The binder covers a largely helical surface of an OmpR/PhoB-type domain-containing protein from Gammaproteobacteria, where a patch of nonpolar side chains lies among charged residues and adjoining loops.

Target sequence: MASFNVSILFETPPEFQLLTLLMRYQGQLLTQPQLLKELWGPTHQEDTHYLRILVGKLRSKLGDNAIQPRYIATEPGVGLRFLAKQKNH

The binder is a nanobody, which starts as: QVQLQESGGGLVQPGGSLRLSCTASESIGALFAMGWYRQISGKERELVARILVIINATDYSDSVKGRFTITRDNTKNTVYLQMNSLKRGDTAVYYCNAKFFTRGGTEQIWGQGTQVTVSS

Modelled complex:
Amino acid sequence: MASFNVSILFETPPEFQLLTLLMRYQGQLLTQPQLLKELWGPTHQEDTHYLRILVGKLRSKLGDNAIQPRYIATEPGVGLRFLAKQKNH
Amino acid sequence: QVQLQESGGGLVQPGGSLRLSCTASESIGALFAMGWYRQISGKERELVARILVIINATDYSDSVKGRFTITRDNTKNTVYLQMNSLKRGDTAVYYCNAKFFTRGGTEQIWGQGTQVTVSS
């Protein structure tokens, strides 16, 4: 049976991909090029604007704060890290 | 489509306990959060407790911290809300909610709601 072009419809939502990728490497710095390559393949975009938008959407949904992050820390100009310790109350 | 089935609501005296459960009719792909909101009469629906599934974290509103506990079944289709030391102010319709990622953002599903009444 012929498959529909899955890359256009993607089975996996971008925010889910990013979050699961960050959790796979929890505690480790993932550089912007690594993130772009893993999310969108070897012909990734050089513009980090879309990644920044995606991170913002994730932070909002997590109730996170970019300045004093509970979950997603940004290393400016370098990349992202999912912090190792969760803030439970 | 996927439906959320709530149970466990009812009438209870102040200081009493109730356990709410919510079961999804089938597994939810890209599930992000599952938990409980409530609507106190005359107010907007507010978060009570949720599990952030992918990161395995919990959020509680300040008004229920220390009294309510949310847990998730090992089967991953059910969440429970243990409600202890109930107060008259906890009287509300409690709604199960599940949020999941889509290509365009986030979608959510609501249960039909279950009434919790705290009265002597």

Residues are numbered sequentially along each chain, without an antibody numbering scheme. All three binding loops meet the target: CDR1 through A30 and F32, CDR2 through R50, I54, I55, A57 and D59, and CDR3 through F101, R103 and T106. Every structure and effect described here comes from computed predictions, and none is measured. Each round edits the working design, the best so far, and is compared with it.

Round 1 makes the edit A30I in CDR1, where alanine rests against target F16. The edit is predicted to destabilize the complex. No reliable binding pose emerges, perhaps because isoleucine, which branches close to the backbone, fits poorly here.

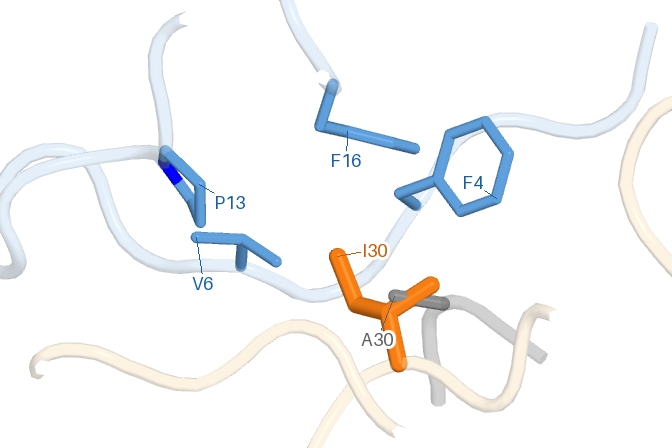
A30I near target P13 and F16, with the old side chain gray, the new one orange and target residues blue. Throughout, dashed lines are the polar contacts of just the one model drawn; the text counts only contacts that most of the models share.

In round 2, L52F replaces a CDR2 leucine that only grazes target L62 and Y71. The prediction is strong destabilization, and the binder cannot be placed with confidence. Light contact need not mean that there is room for a ring.

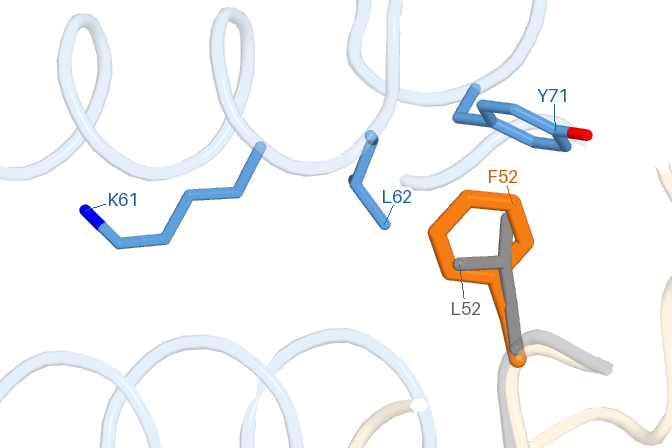
L52F laid onto the earlier design's pose, beside target K61, L62 and Y71.

Round 3 gives the same lightly touching leucine a polar replacement, L52Q. This is predicted to destabilize the complex greatly, again leaving the pose uncertain. Taken together, the two edits suggest that both the shape and the nonpolar character of leucine matter, possibly in supporting the loop.

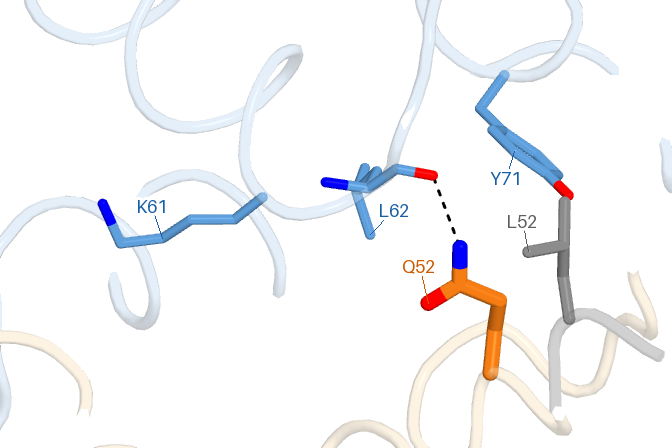
L52Q beside target K61, L62 and Y71.

Binder R50, in CDR2, donates a hydrogen bond to the backbone of target K61. Round 4 tries R50K, which is predicted to destabilize the complex. Lysine makes no lasting contact, binder I55 loses target L19, and binder D59 loses its salt bridge to target R70. Lysine keeps the charge but probably lacks the reach and hydrogen-bonding geometry of arginine.

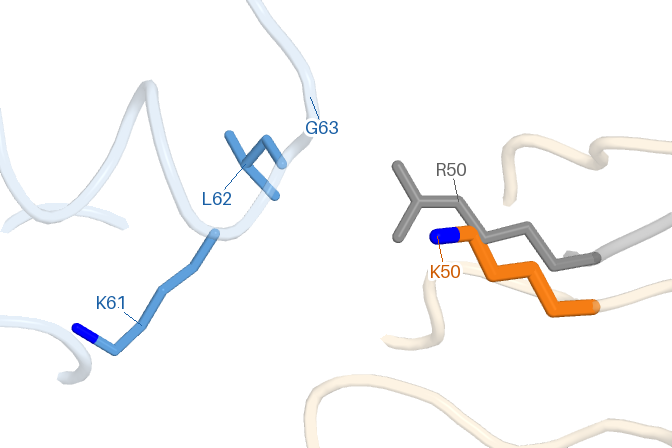
R50K near target K61, L62 and G63.

Round 5 introduces I55F at a CDR2 residue nestled among target L19, M23, Y71 and F82. A large loss of stability is predicted, with no dependable pose. The site is hydrophobic, but a rigid ring may be too bulky for it.

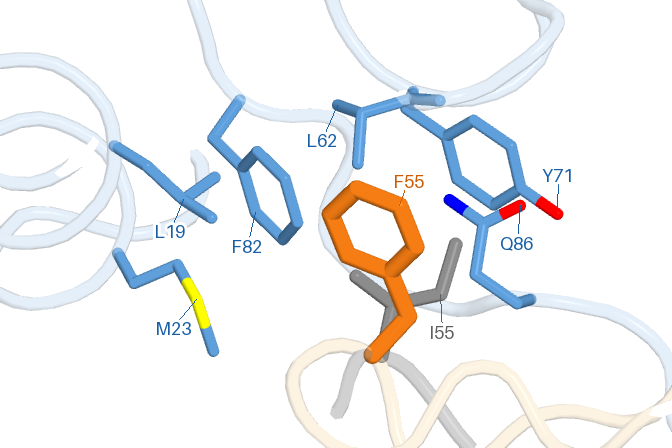
I55F among target L19, M23, Y71 and F82.

Round 6 turns to CDR3 with T102W, where threonine just brushes target P13. The edit is expected to destabilize the complex. The binder's placement becomes uncertain, so crowding by the much larger tryptophan is only a possible explanation.

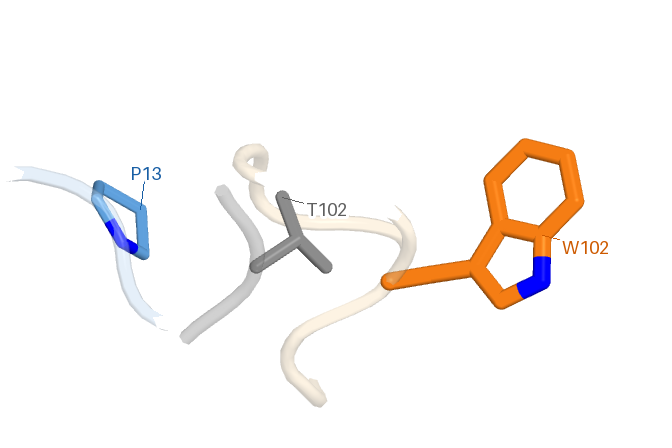
T102W beside target P13.

Round 7 combines R50D and F101R. Binder R50 bonds to the target K61 backbone, while F101 in CDR3 lies against target P13, E15, F16, L19, L58 and K61. The pair is predicted to destabilize the complex severely and yields no trustworthy pose. Reversing one charge or pushing another into a mostly nonpolar site could each be responsible.

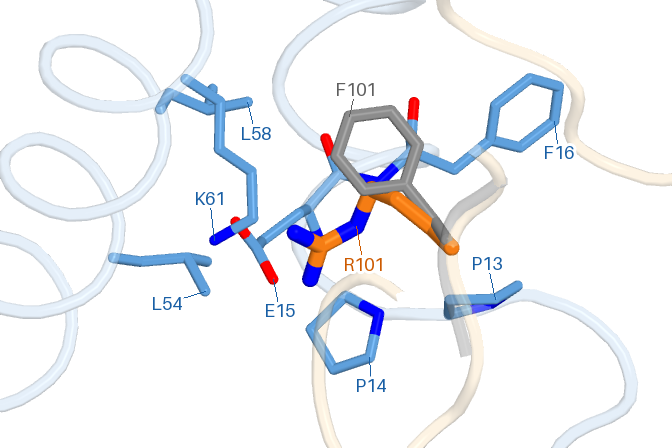
F101R laid onto the earlier design's pose, near target P13, E15, F16, L58 and K61.

Round 8 applies R50D alone to the arginine that bonds to target K61. Strong destabilization is predicted, again without a settled pose, so this edit is damaging even with binder F101 intact. Aspartate is short and negative, and presumably cannot replace arginine as a hydrogen bond donor.

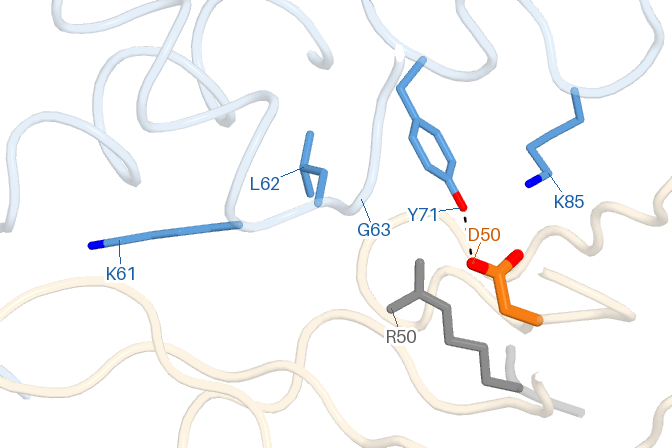
R50D near target K61, L62 and G63.

In round 9, L52Q joins T58P in CDR2. The leucine skims target L62 and Y71, and the threonine has no consistent target partner. Together the edits are predicted to destabilize the complex sharply, and the pose is unresolved. Since L52Q does this by itself, the effect of proline remains unknown.

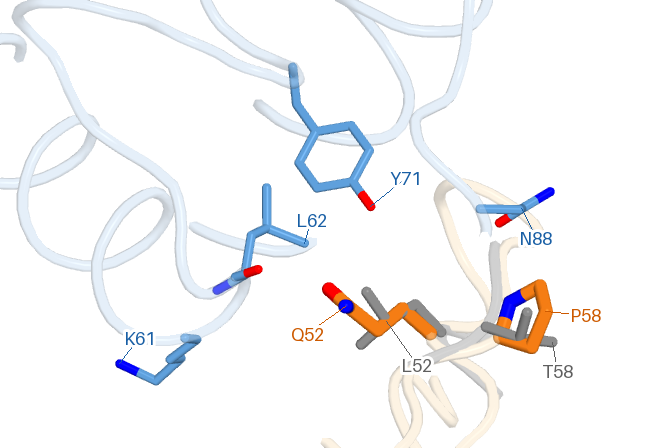
L52Q and T58P laid onto the earlier design's pose, near target K61, L62, Y71 and N88.

Round 10 pairs A30G with F101W, changing the alanine on target F16 and the phenylalanine that spans target P13, L58 and their neighbors. The modelled complex is destabilized. The pose shifts, glycine makes no steady contact, and tryptophan keeps only target P13 and F16, although binder F32 gains F16. The larger ring may be unable to sit as deeply, but the two edits are not tested separately.

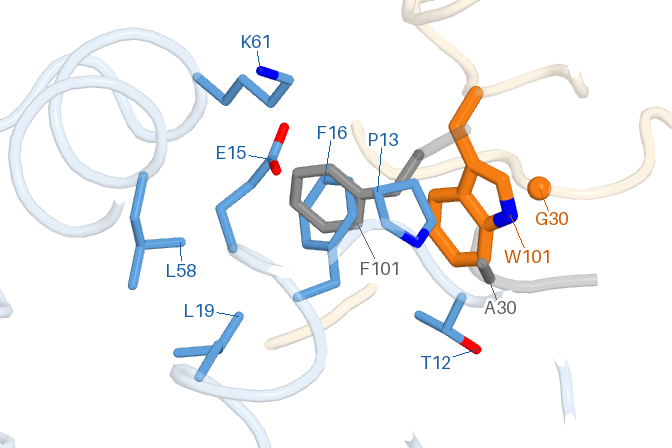
F101W and A30G with target P13, E15, F16, L19, L58 and K61.

Round 11 makes A30W and I54V. The alanine touches target F16, and the CDR2 isoleucine touches F16 and L19. These edits are predicted to stabilize the complex, and both enter the working design. Tryptophan spreads over target T12, P13 and F16, while valine retains F16 and L19 and adds T20. Broader packing is a plausible reason, though neither edit can take sole credit.

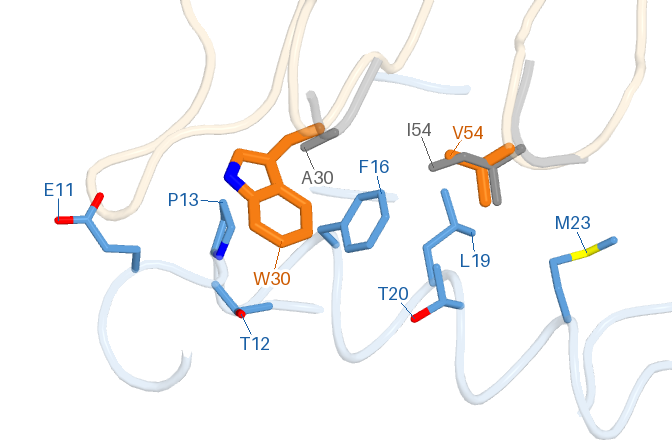
I54V and A30W with target T12, P13, F16, L19 and T20.

Round 12 tests R50K with D59Q. Arginine still bonds to the target K61 backbone, whereas the aspartate now only brushes target R70 and Y71. The combination is predicted to destabilize the complex. Glutamine gains a hydrogen bond to the target L62 backbone and binder F32 picks up target L19, but lysine hardly reaches K61. The gains apparently do not repay the loss of arginine's bond.

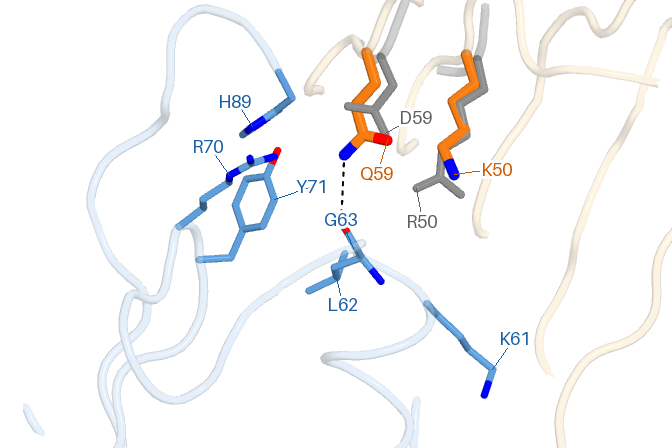
D59Q and R50K near target K61, L62, R70 and Y71.

In round 13, W30V replaces the tryptophan lying across target T12, P13 and F16. Predicted stability falls steeply, and no convincing pose remains. Valine is probably too small to cover this surface, and it branches near the backbone as isoleucine does.

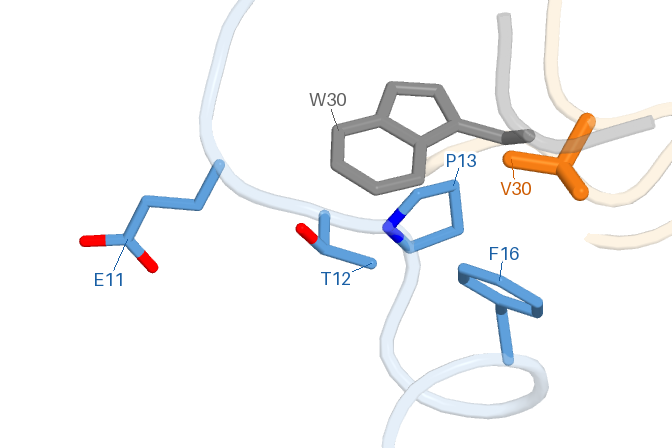
W30V beside target T12, P13 and F16.

Binder T106, in CDR3, both leans on target K61 and forms a hydrogen bond with it. Round 14 makes T106V, exchanging a hydroxyl for a methyl group, and this is predicted to destabilize the complex. The packing survives but the bond does not, which suggests that a polar group suits this spot beside the lysine.

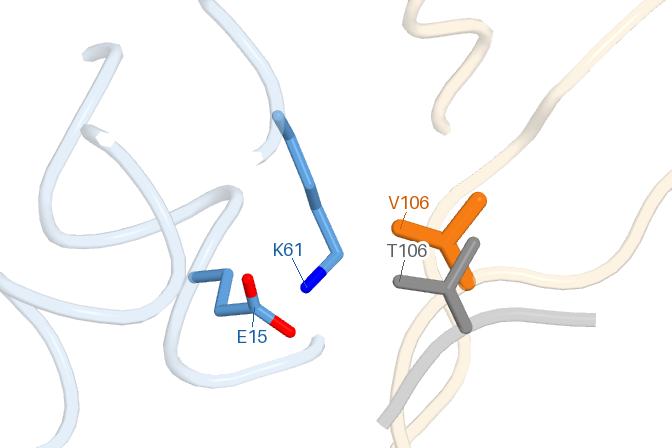
T106V near target E15 and K61.

Round 15 tries W30L at the tryptophan covering target T12, P13 and F16. The edit is predicted to destabilize the complex strongly. Leucine holds P13 and F16 but loses T12. Nonpolar character alone seems insufficient here, with the broad, flat ring offering the better fit.

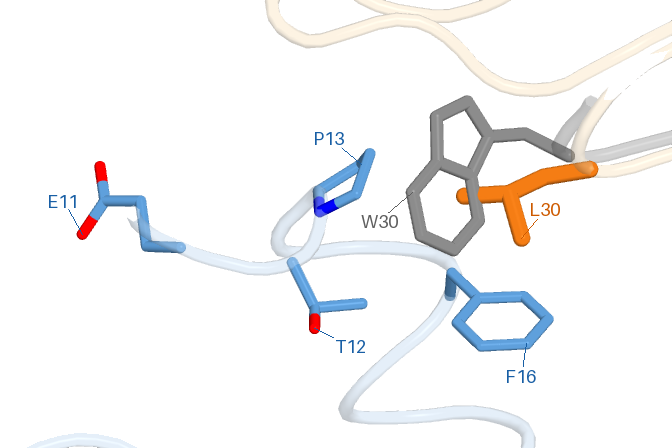
W30L beside target T12, P13 and F16.

Round 16 reverses a charge in CDR3 with K99E, at a lysine that has no regular contact with the target. The edit is predicted to stabilize the complex and is kept in the working design. Glutamate makes no regular contact either, and binder T106 loses its hydrogen bond to target K61, so the contacts do not explain the gain. Longer-range electrostatics or a change in loop shape might contribute.

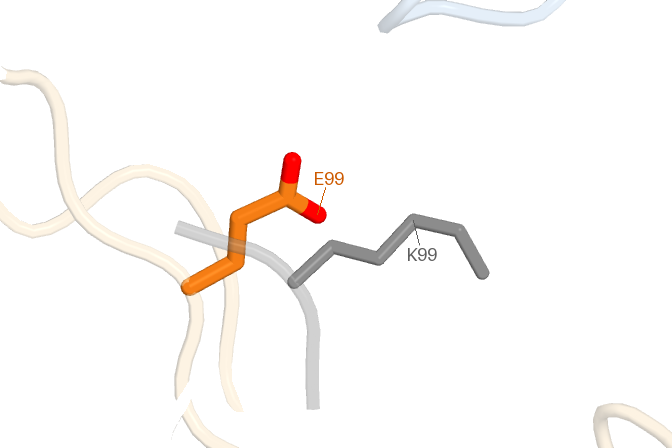
K99E, with no target residue close enough to be drawn.

Round 17 combines F101M and R103G in CDR3. The phenylalanine fills its site between target P13, L19 and L58, and the arginine now forms a salt bridge with target E11. Marked destabilization is predicted. Methionine retains only target P13, E15 and F16, glycine merely grazes P13 and P14, and binder V54 loses target T20. Both reduced packing and the missing salt bridge may matter.

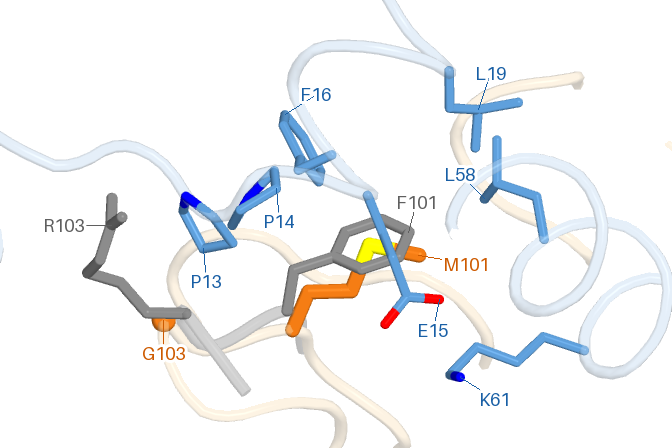
F101M and R103G with target P13, P14, E15, F16, L19 and L58.

In round 18, R50Q and F101L alter the arginine bonded to target K61 and the ring seated beside target F16 and L58. The pair is predicted to destabilize the complex greatly, and the binder has no reliable placement. Shorter reach at one position and a smaller packing surface at the other are plausible causes that cannot be separated.

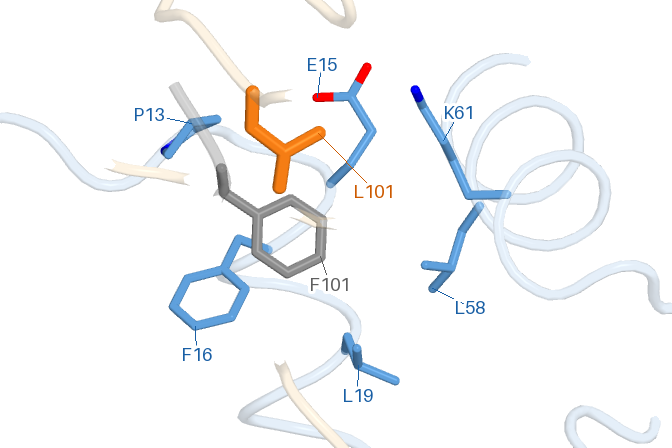
F101L among target P13, E15, F16, L19, L58 and K61.

Round 19 couples R50K with I55V, changing the hydrogen bond donor to target K61 and the isoleucine against target L19, M23, Y71 and F82. The result is a large predicted destabilization. Lysine scarcely meets K61, and valine trades M23 for L62. Binder V54 also loses target F16 and T20, and binder F101 loses target L19, suggesting a wider loosening. R50K is unfavorable alone in round 4, so the share due to I55V is uncertain.

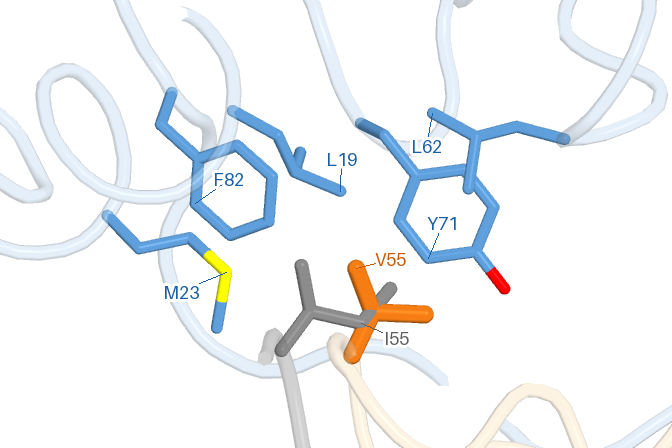
I55V among target L19, M23, L62, Y71 and F82.

The best design overall is the working design from round 16, carrying A30W, I54V and K99E. Its interface is modelled with confidence, and its complex is predicted to be far more stable than the starting one.

Final sequence: QVQLQESGGGLVQPGGSLRLSCTASESIGWLFAMGWYRQISGKERELVARILVVINATDYSDSVKGRFTITRDNTKNTVYLQMNSLKRGDTAVYYCNAEFFTRGGTEQIWGQGTQVTVSS

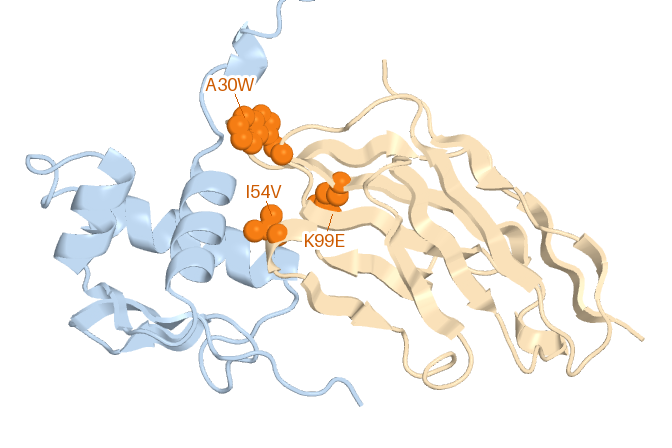
The whole final complex, with the target pale blue, the binder pale orange and side chains that differ from the start as orange spheres.

Against this target, the predictions favor closely fitted nonpolar side chains bordered by polar contacts. On the binder, that means a broad tryptophan at 30 over target T12, P13 and F16, a phenylalanine at 101 reaching target L19 and L58, and an isoleucine at 55 against target M23, Y71 and F82. Binder F32 and V54 complete the packing. Binder position 50 favors arginine for its bond to the target K61 backbone, 106 favors threonine over valine, and 99 favors glutamate over lysine despite lacking steady contact. The best design also has salt bridges from binder D59 and R103 to target R70 and E11, respectively, and a backbone hydrogen bond from binder N56 to target K85, though none is tested alone.

The predictions argue against replacing binder R50, even with lysine, against aliphatic substitutes for W30, and against larger rings at 52, 55 or 102. Binder L52 also fares poorly as glutamine despite its light contact, and F101 is best kept, since every combination that changes it is predicted to destabilize the complex.